Side-chain replacements in a nanobody against a SIMPL domain-containing protein

The surface covered by the nanobody consisted mainly of a helix and a neighbouring stretch of strand, where hydrophobic side chains lay among polar groups. It belonged to a SIMPL domain-containing protein from Rhodobacterales.

Target sequence: MWRVAVLAILVGIGLTARASAQDTPRLISVTGEGQVEVAPDMAIITLGVTHEAKNAQDAMAEVSKAVTGILTRLGETGIENRDIQTSRFSLNPVWSNRNSSNGNRAEITGFSASNAVSVRVRDLSVLGAVLTQVVQDGANDFNGLQFALQDPEPLMETARTRAVQDAMAKAQQMAAAAGVTLGAVQSIAEHSGRNQPVMMERAMMSDSSIPIAEGEVSISASVSMEFAIEN

Starting nanobody sequence: QVQLQESGGGLVQPGGSLRLSCAASGGSLDNYVMSWVRQAPGEGREWVSSIIWSIGHTFYADSVKGRFTIARDNVKNTLYLLMDSLKSDDTAVYYCAKGRMLMPGDSPDHWGQGTQVTVSS

Predicted structure:
Amino acid sequence: MWRVAVLAILVGIGLTARASAQDTPRLISVTGEGQVEVAPDMAIITLGVTHEAKNAQDAMAEVSKAVTGILTRLGETGIENRDIQTSRFSLNPVWSNRNSSNGNRAEITGFSASNAVSVRVRDLSVLGAVLTQVVQDGANDFNGLQFALQDPEPLMETARTRAVQDAMAKAQQMAAAAGVTLGAVQSIAEHSGRNQPVMMERAMMSDSSIPIAEGEVSISASVSMEFAIEN
Amino acid sequence: QVQLQESGGGLVQPGGSLRLSCAASGGSLDNYVMSWVRQAPGEGREWVSSIIWSIGHTFYADSVKGRFTIARDNVKNTLYLLMDSLKSDDTAVYYCAKGRMLMPGDSPDHWGQGTQVTVSS
């Protein structure tokens, strides 16, 4: 009788202890955002050189000549080779697009060669002169202009700090509203892919003057944080 | 599709001024080069001026430098040509053109209808 009662108590204690070992975490989860806006200090110009000719070799020769002139001139203006890229050389046939109402087949009438030239301009005061020069040297297609920062890392540090501070403020507000005490930080995770510059164009220019307009670059960070809840 | 409509042409005396407008509708101009091209009677087309829409950077033919000013209004989606110190040689139909091309030599993607400018005494 006594040995059976002791055994049942020990089993009951063991089951109770096992049940209490699986506490559900009590957490406040928030996402904090931080942002820094600054004037850009660099531009990336993407331009194209495109030529057509009846044969492929002539089309390629014209593009090669223009690209060579552009590279030579950019070097003379003090732009370093590491800031110049030629990318996406292409050579494509030009097909006749005549209607084939009588069963005529498409045929090659020529070739189109093209190459992209990308230039980093680290001194924005010369951006207009660089644009004029590459056009004079044979760039004949505009593919874009992007304003950027040469060294975004110090600003990224600021953005991350602001994101953490924002998350902490949000967690404290939520804890107070819920009538609980905010506990220790349990986790911090940074979200990737949020650090893109954004160009904004400024006010419209007057009819009598047309300066180059620059936007601001936005460096942003986002963090997820979990905080323990304390009573 | 972007559509282009020029206005502001007319008859003016030598030394006078005109402002041409080109209203664009049907799309953003942000990745385009906008141009003015003119054609005198019996002549080929002559490139006059261009502007890179996104940044406002401008180019001028030597024949018009210092006399003509190209401008843009992003809010109204409108291209302008302010013509000062007009000469009889400036008599032409003036066309607004949209393309990605920076220099004369290639055809733009779209043309306006043109507006006549006549400079005579």

All structures and effects on binding described here were computed, not measured in a laboratory. Residues are numbered sequentially along each chain, without an antibody numbering scheme. Each variant was built from and compared with the reference, the best design so far, which at first was the starting nanobody.

(1) The L102N form of the binder was predicted to grip the target far less tightly. Leu102, in CDR3, had rested against target Val135, Asp141 and Phe142, whereas the variant could not be placed reliably on the target. Asparagine is close to leucine in size but polar, so the site probably called for a hydrophobic side chain.

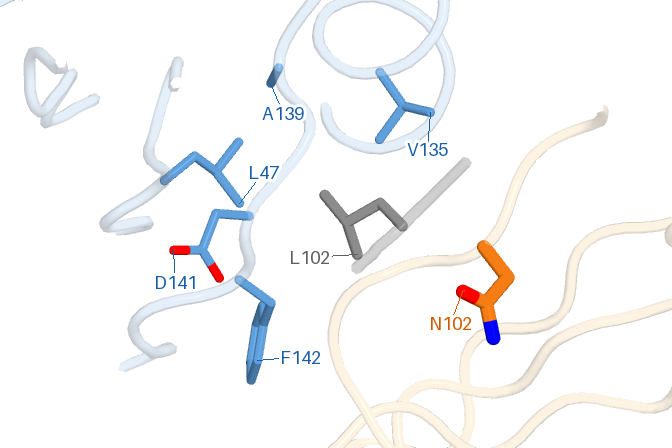
L102N is overlaid on the reference pose near target Val135, Asp141 and Phe142, with the old side chain gray, the new one orange and target residues blue. Throughout, dashed lines are the polar contacts of just the one model drawn; the discussion ignores those that don't recur across predictions.

(2) When V33T in CDR1 and T58L and F59H in CDR2 were introduced together, predicted affinity fell steeply. Binder Val33 had contacted target Phe142, binder Phe59 had covered target Thr132 and Val135, and binder Thr58 had no consistent partner. No dependable binding geometry emerged. Making two hydrophobic contact residues more polar was a plausible cause, although no single replacement could be blamed.

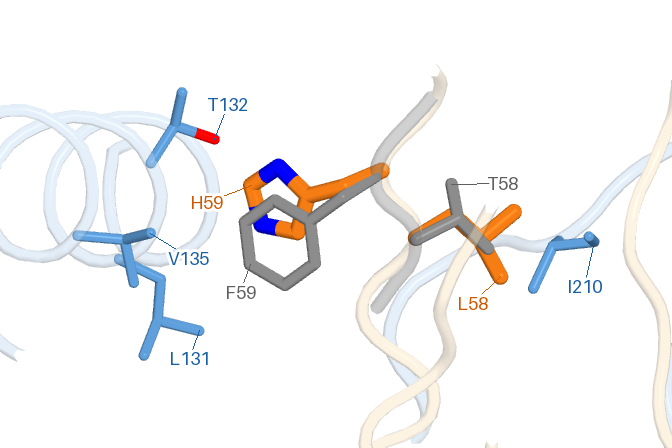
F59H and T58L are overlaid on the reference pose near target Leu131, Thr132 and Val135.

(3) F59N appeared highly detrimental to predicted binding. A small amide replaced the ring that had lain against Thr132 and Val135 of the target helix, and the binder's position became uncertain. This single replacement suggested that the helix was best covered by a broad nonpolar surface.

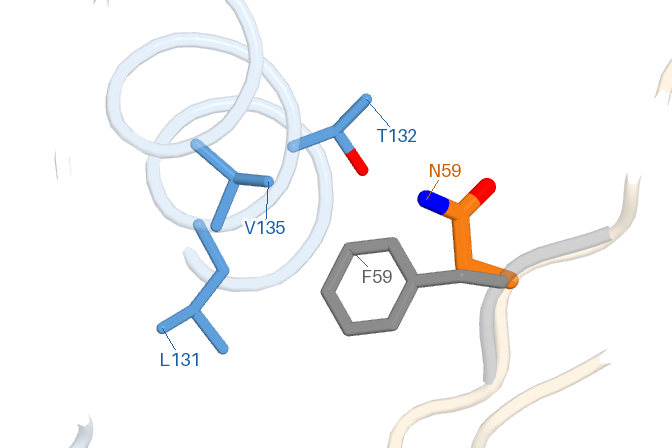
F59N is overlaid on the reference pose beside target Leu131, Thr132 and Val135.

(4) The M101K form was predicted to grip the target more tightly and became the reference. In CDR3, Met101 had only grazed target Asn140, while lysine also brushed target Asp141. The binder shifted, and its Leu102 and Met103 lost contact with target Val135. A positive charge near the aspartate may have helped, but such light contacts did not fully explain the gain.

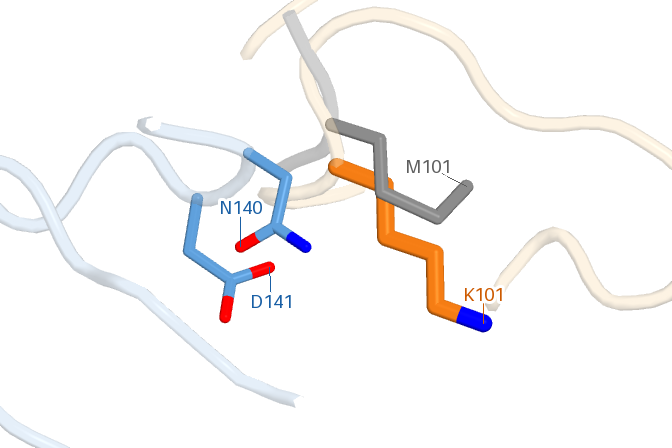
M101K is shown with target Asn140 and Asp141.

(5) With K101R in the binder, computed affinity fell. Arginine formed a salt bridge with target Asp141, which lysine had merely brushed, and a shift in pose returned binder Leu102 to target Val135. These apparently favorable contacts left the decline unexplained, a reminder that an added salt bridge need not improve the interface as a whole.

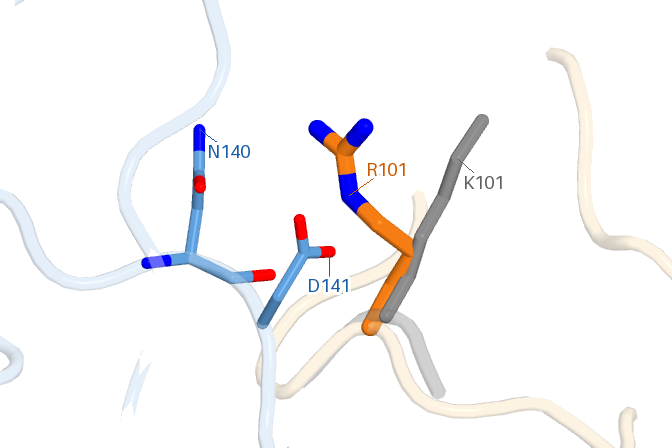
K101R is shown with target Asn140 and Asp141.

(6) I52L, in CDR2, appeared inconsequential for modelled binding. Leucine lay against target Leu131 and Phe142, just as isoleucine had. The two isomers differ in branching, and this hydrophobic patch seemed to accept either shape. The reference kept Ile52.

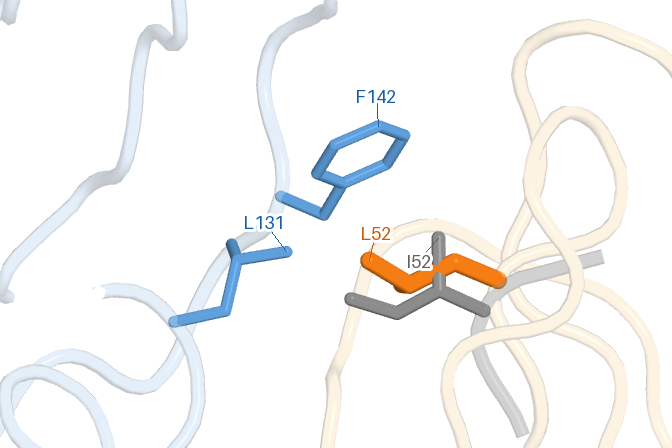
I52L is shown with target Leu131 and Phe142.

(7) The F59T form was expected to hold the target much less tightly. Binder Phe59 still leaned on target Val135 in the reference, but threonine made no lasting contact. Like asparagine before it, threonine was probably too short and too polar to stand in for the ring.

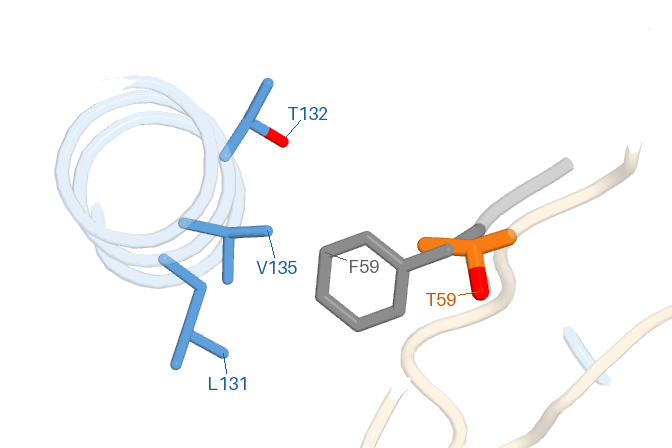
F59T is shown with target Leu131, Thr132 and Val135.

(8) When K101L was put into the binder, predicted affinity dropped sharply. Lysine had sat at the edge of target Asn140 and Asp141, and with leucine no trustworthy arrangement of the complex was found. A branched hydrocarbon may have suited these polar neighbours poorly. Lost charge was unlikely to be the whole reason, since the flexible, uncharged methionine had supported a defined pose.

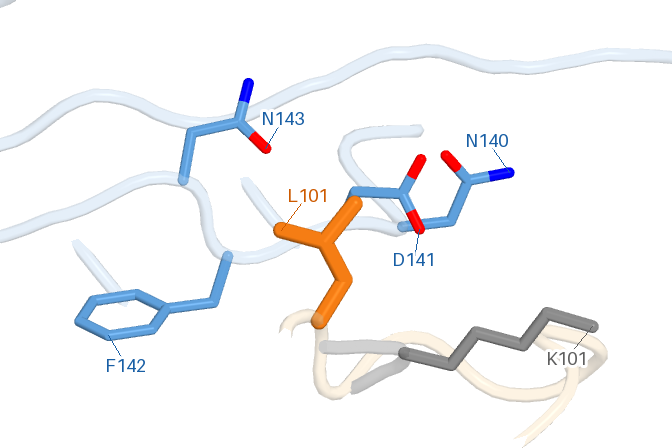
K101L is overlaid on the reference pose near target Asn140, Asp141, Phe142 and Asn143.

(9) I55M appeared to make little difference to predicted binding, and the reference stood. In CDR2, Ile55 had touched target Leu145 and Phe147, whereas methionine reached target Leu127, Leu131 and Leu145. Binder Phe59 gained a contact with target Leu131, while binder His57 lost its hydrogen bond to the backbone of target Gly128. The gains and losses may have roughly cancelled.

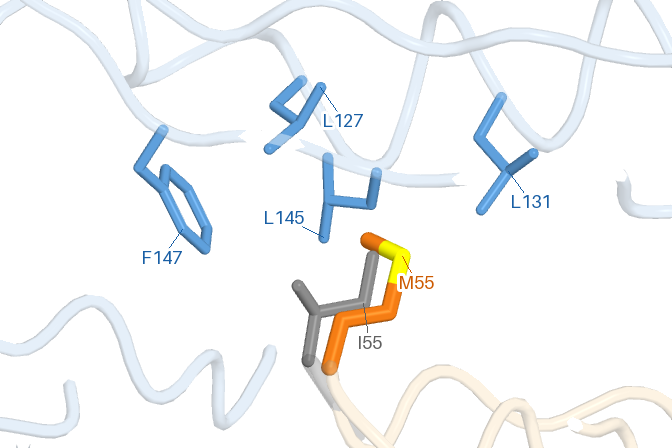
I55M is shown with target Leu127, Leu131, Leu145 and Phe147.

(10) The P108A form was modelled as gripping the target more tightly and was carried forward. Neither residue at this CDR3 position made sustained contact with the target. Elsewhere in the loop, however, Arg100 gained a hydrogen bond to the backbone of target Phe142, and binder Lys101 formed a salt bridge with target Asp141. Proline restricts the backbone, so its removal may have let the loop settle against the target strand.

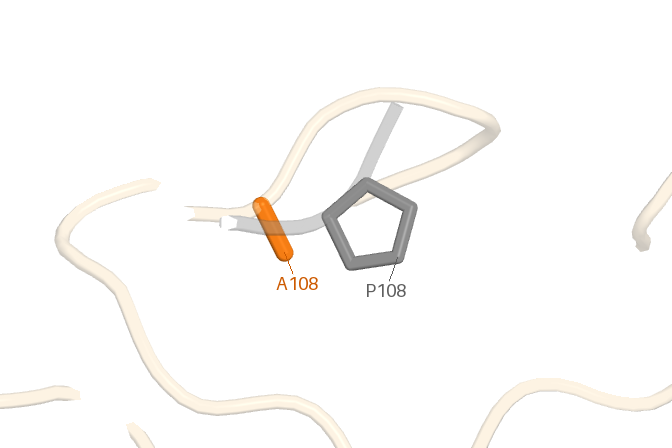
P108A is shown with no target residue close enough to be drawn.

(11) When D30E in CDR1 was combined with G56Y and H57Y in CDR2, predicted affinity declined. Binder residue 30 exchanged a glancing contact with target Met199 for one with Met200, and binder Tyr56 skimmed target Pro211, where glycine had lacked a regular partner. Binder Tyr57 kept histidine's contacts with target Gly128, Leu131 and Thr132, but its hydrogen bond to the target backbone moved from Gly128 to Thr132. The pose shifted, perhaps to fit the bulkier rings, though the three effects could not be separated.

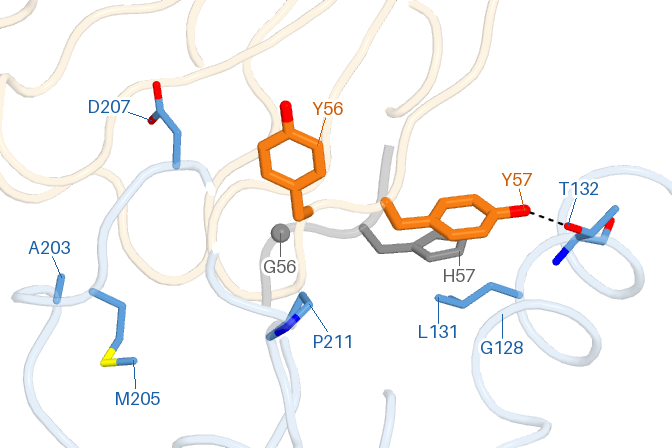
H57Y and G56Y are shown with target residues including Gly128, Leu131, Thr132 and Pro211.

(12) N31M, V33N and F59M together appeared severely detrimental to computed binding. In CDR1, Asn31 had lightly touched target Phe142 and binder Val33 had pressed against it, while binder Phe59 had met target Val135. The variant had no reliable placement. A polar amide facing the target's ring and the loss of the binder's own ring could each have contributed.

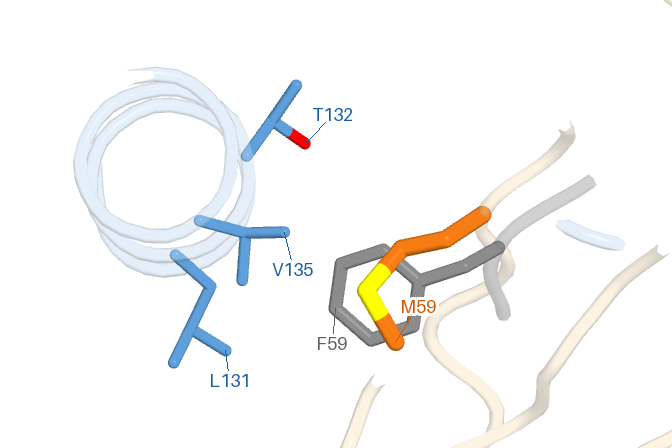
F59M is shown with target Leu131, Thr132 and Val135.

(13) The I55K form was predicted to grip the target far more loosely. Isoleucine had nestled against target Leu145 and Phe147, and lysine left the binding mode unresolved. Because the similarly long methionine had been tolerated, the likelier difficulty was placing a charge on a hydrophobic patch.

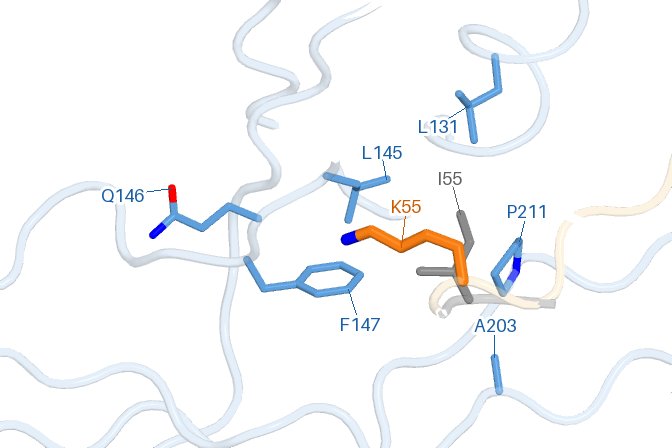
I55K is overlaid on the reference pose near target Leu131, Leu145 and Phe147.

(14) With N31H in CDR1 and S54L and G56A in CDR2, predicted affinity rose, and this variant became the reference. In a shifted pose, binder His31 lay against target Met200, whereas asparagine had only grazed target Phe142. Binder Leu54 settled on target Phe147, replacing serine's faint contacts with target Phe142, Met200 and Arg202. Binder Ala56, like glycine, had no persistent partner. Fuller coverage of hydrophobic side chains may explain the gain, which belonged to the three replacements as a set.

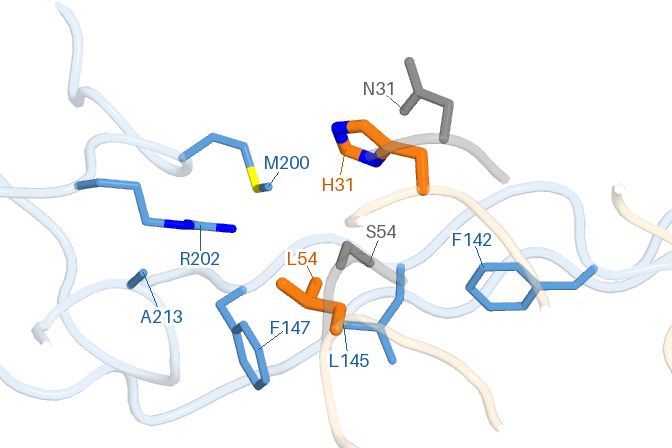
S54L and N31H are shown with target residues including Phe142, Phe147, Met200 and Arg202.

(15) The combination of I52L, H57F and D106G appeared very harmful to predicted binding. Binder residue 52 kept target Phe142 but lost Leu131. Binder Phe57 contacted target Gly128, Leu131, Thr132 and Ile210, yet could not make histidine's hydrogen bonds to Gly128 and Thr132. Residue 106, in CDR3, had no stable contact in either form. The binder shifted, and its Arg100 lost a hydrogen bond to the backbone of target Asn143. Since I52L alone had earlier been tolerated, the lost hydrogen bonds were a reasonable but unproven explanation.

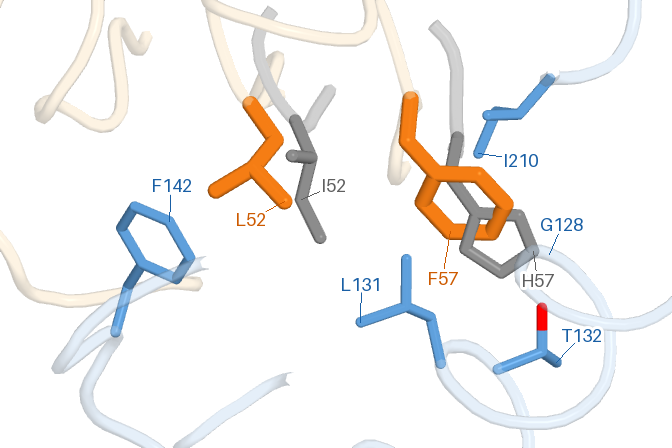
H57F and I52L are shown with target Gly128, Leu131, Thr132, Phe142 and Ile210.

(16) The form carrying I55L, R100Q and K101N was expected to grip the target much less tightly. It adopted a different pose, in which binder residue 55 left target Leu145 and Phe147 for Leu127. Binder Arg100 had hydrogen-bonded to the target backbone at Phe142 and Asn143, whereas glutamine touched target Gly144 and paired its backbone with that of Leu145. Binder Asn101 met target Phe142 in place of lysine's salt bridge with target Asp141. Removing both positive side chains may have disturbed the alignment of CDR3 along the strand, but I55L could also have contributed.

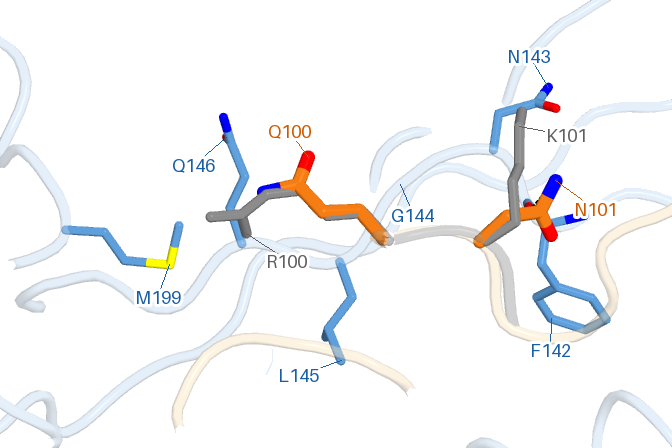
R100Q and K101N are shown near target Phe142, Asn143, Gly144 and Leu145, with the old binder overlaid on the new pose.

The best design overall was variant 14, which carried N31H, S54L, G56A, M101K and P108A. It was predicted to bind far better than the starting nanobody, and its interface was modelled with confidence.

Final nanobody sequence: QVQLQESGGGLVQPGGSLRLSCAASGGSLDHYVMSWVRQAPGEGREWVSSIIWLIAHTFYADSVKGRFTIARDNVKNTLYLLMDSLKSDDTAVYYCAKGRKLMPGDSADHWGQGTQVTVSS

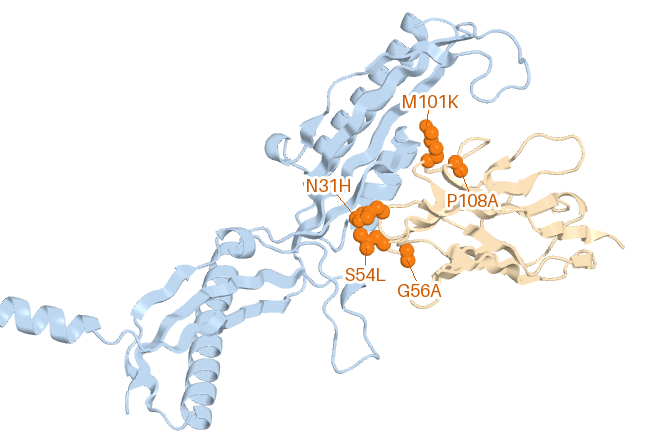
The whole final complex is shown with the target pale blue, the binder pale orange and the side chains that differ from the start as orange spheres.

Taken together, the predictions favored nonpolar side chains over the target's hydrophobic surface: binder Val33 and Leu102 on target Phe142, binder Ile52 on target Leu131 and Phe142, binder Ile55 on target Leu145 and Phe147, and the large ring of binder Phe59 on target Val135. Leucine at binder position 52 and methionine at 55 were acceptable as single replacements. Binder His31 and Leu54, favored as a set with Ala56, added contacts with target Met200 and Phe147.

Around this core, the predictions favored specific polar partners. Binder His57 hydrogen-bonded to the target helix, the backbones of binder Arg100 and Leu102 paired with the target strand, and binder Lys101 and framework Arg72 formed salt bridges with target Asp141 and Glu214, respectively. Within CDR3, lysine was preferred to methionine, arginine or leucine at 101, and alanine to proline at 108. The predictions argued most clearly against small polar residues at binder positions 59 and 102 and a positive charge at 55. They also cautioned, on the weaker evidence of combined replacements, against polar residues at binder position 33 and against replacing His57 or Arg100.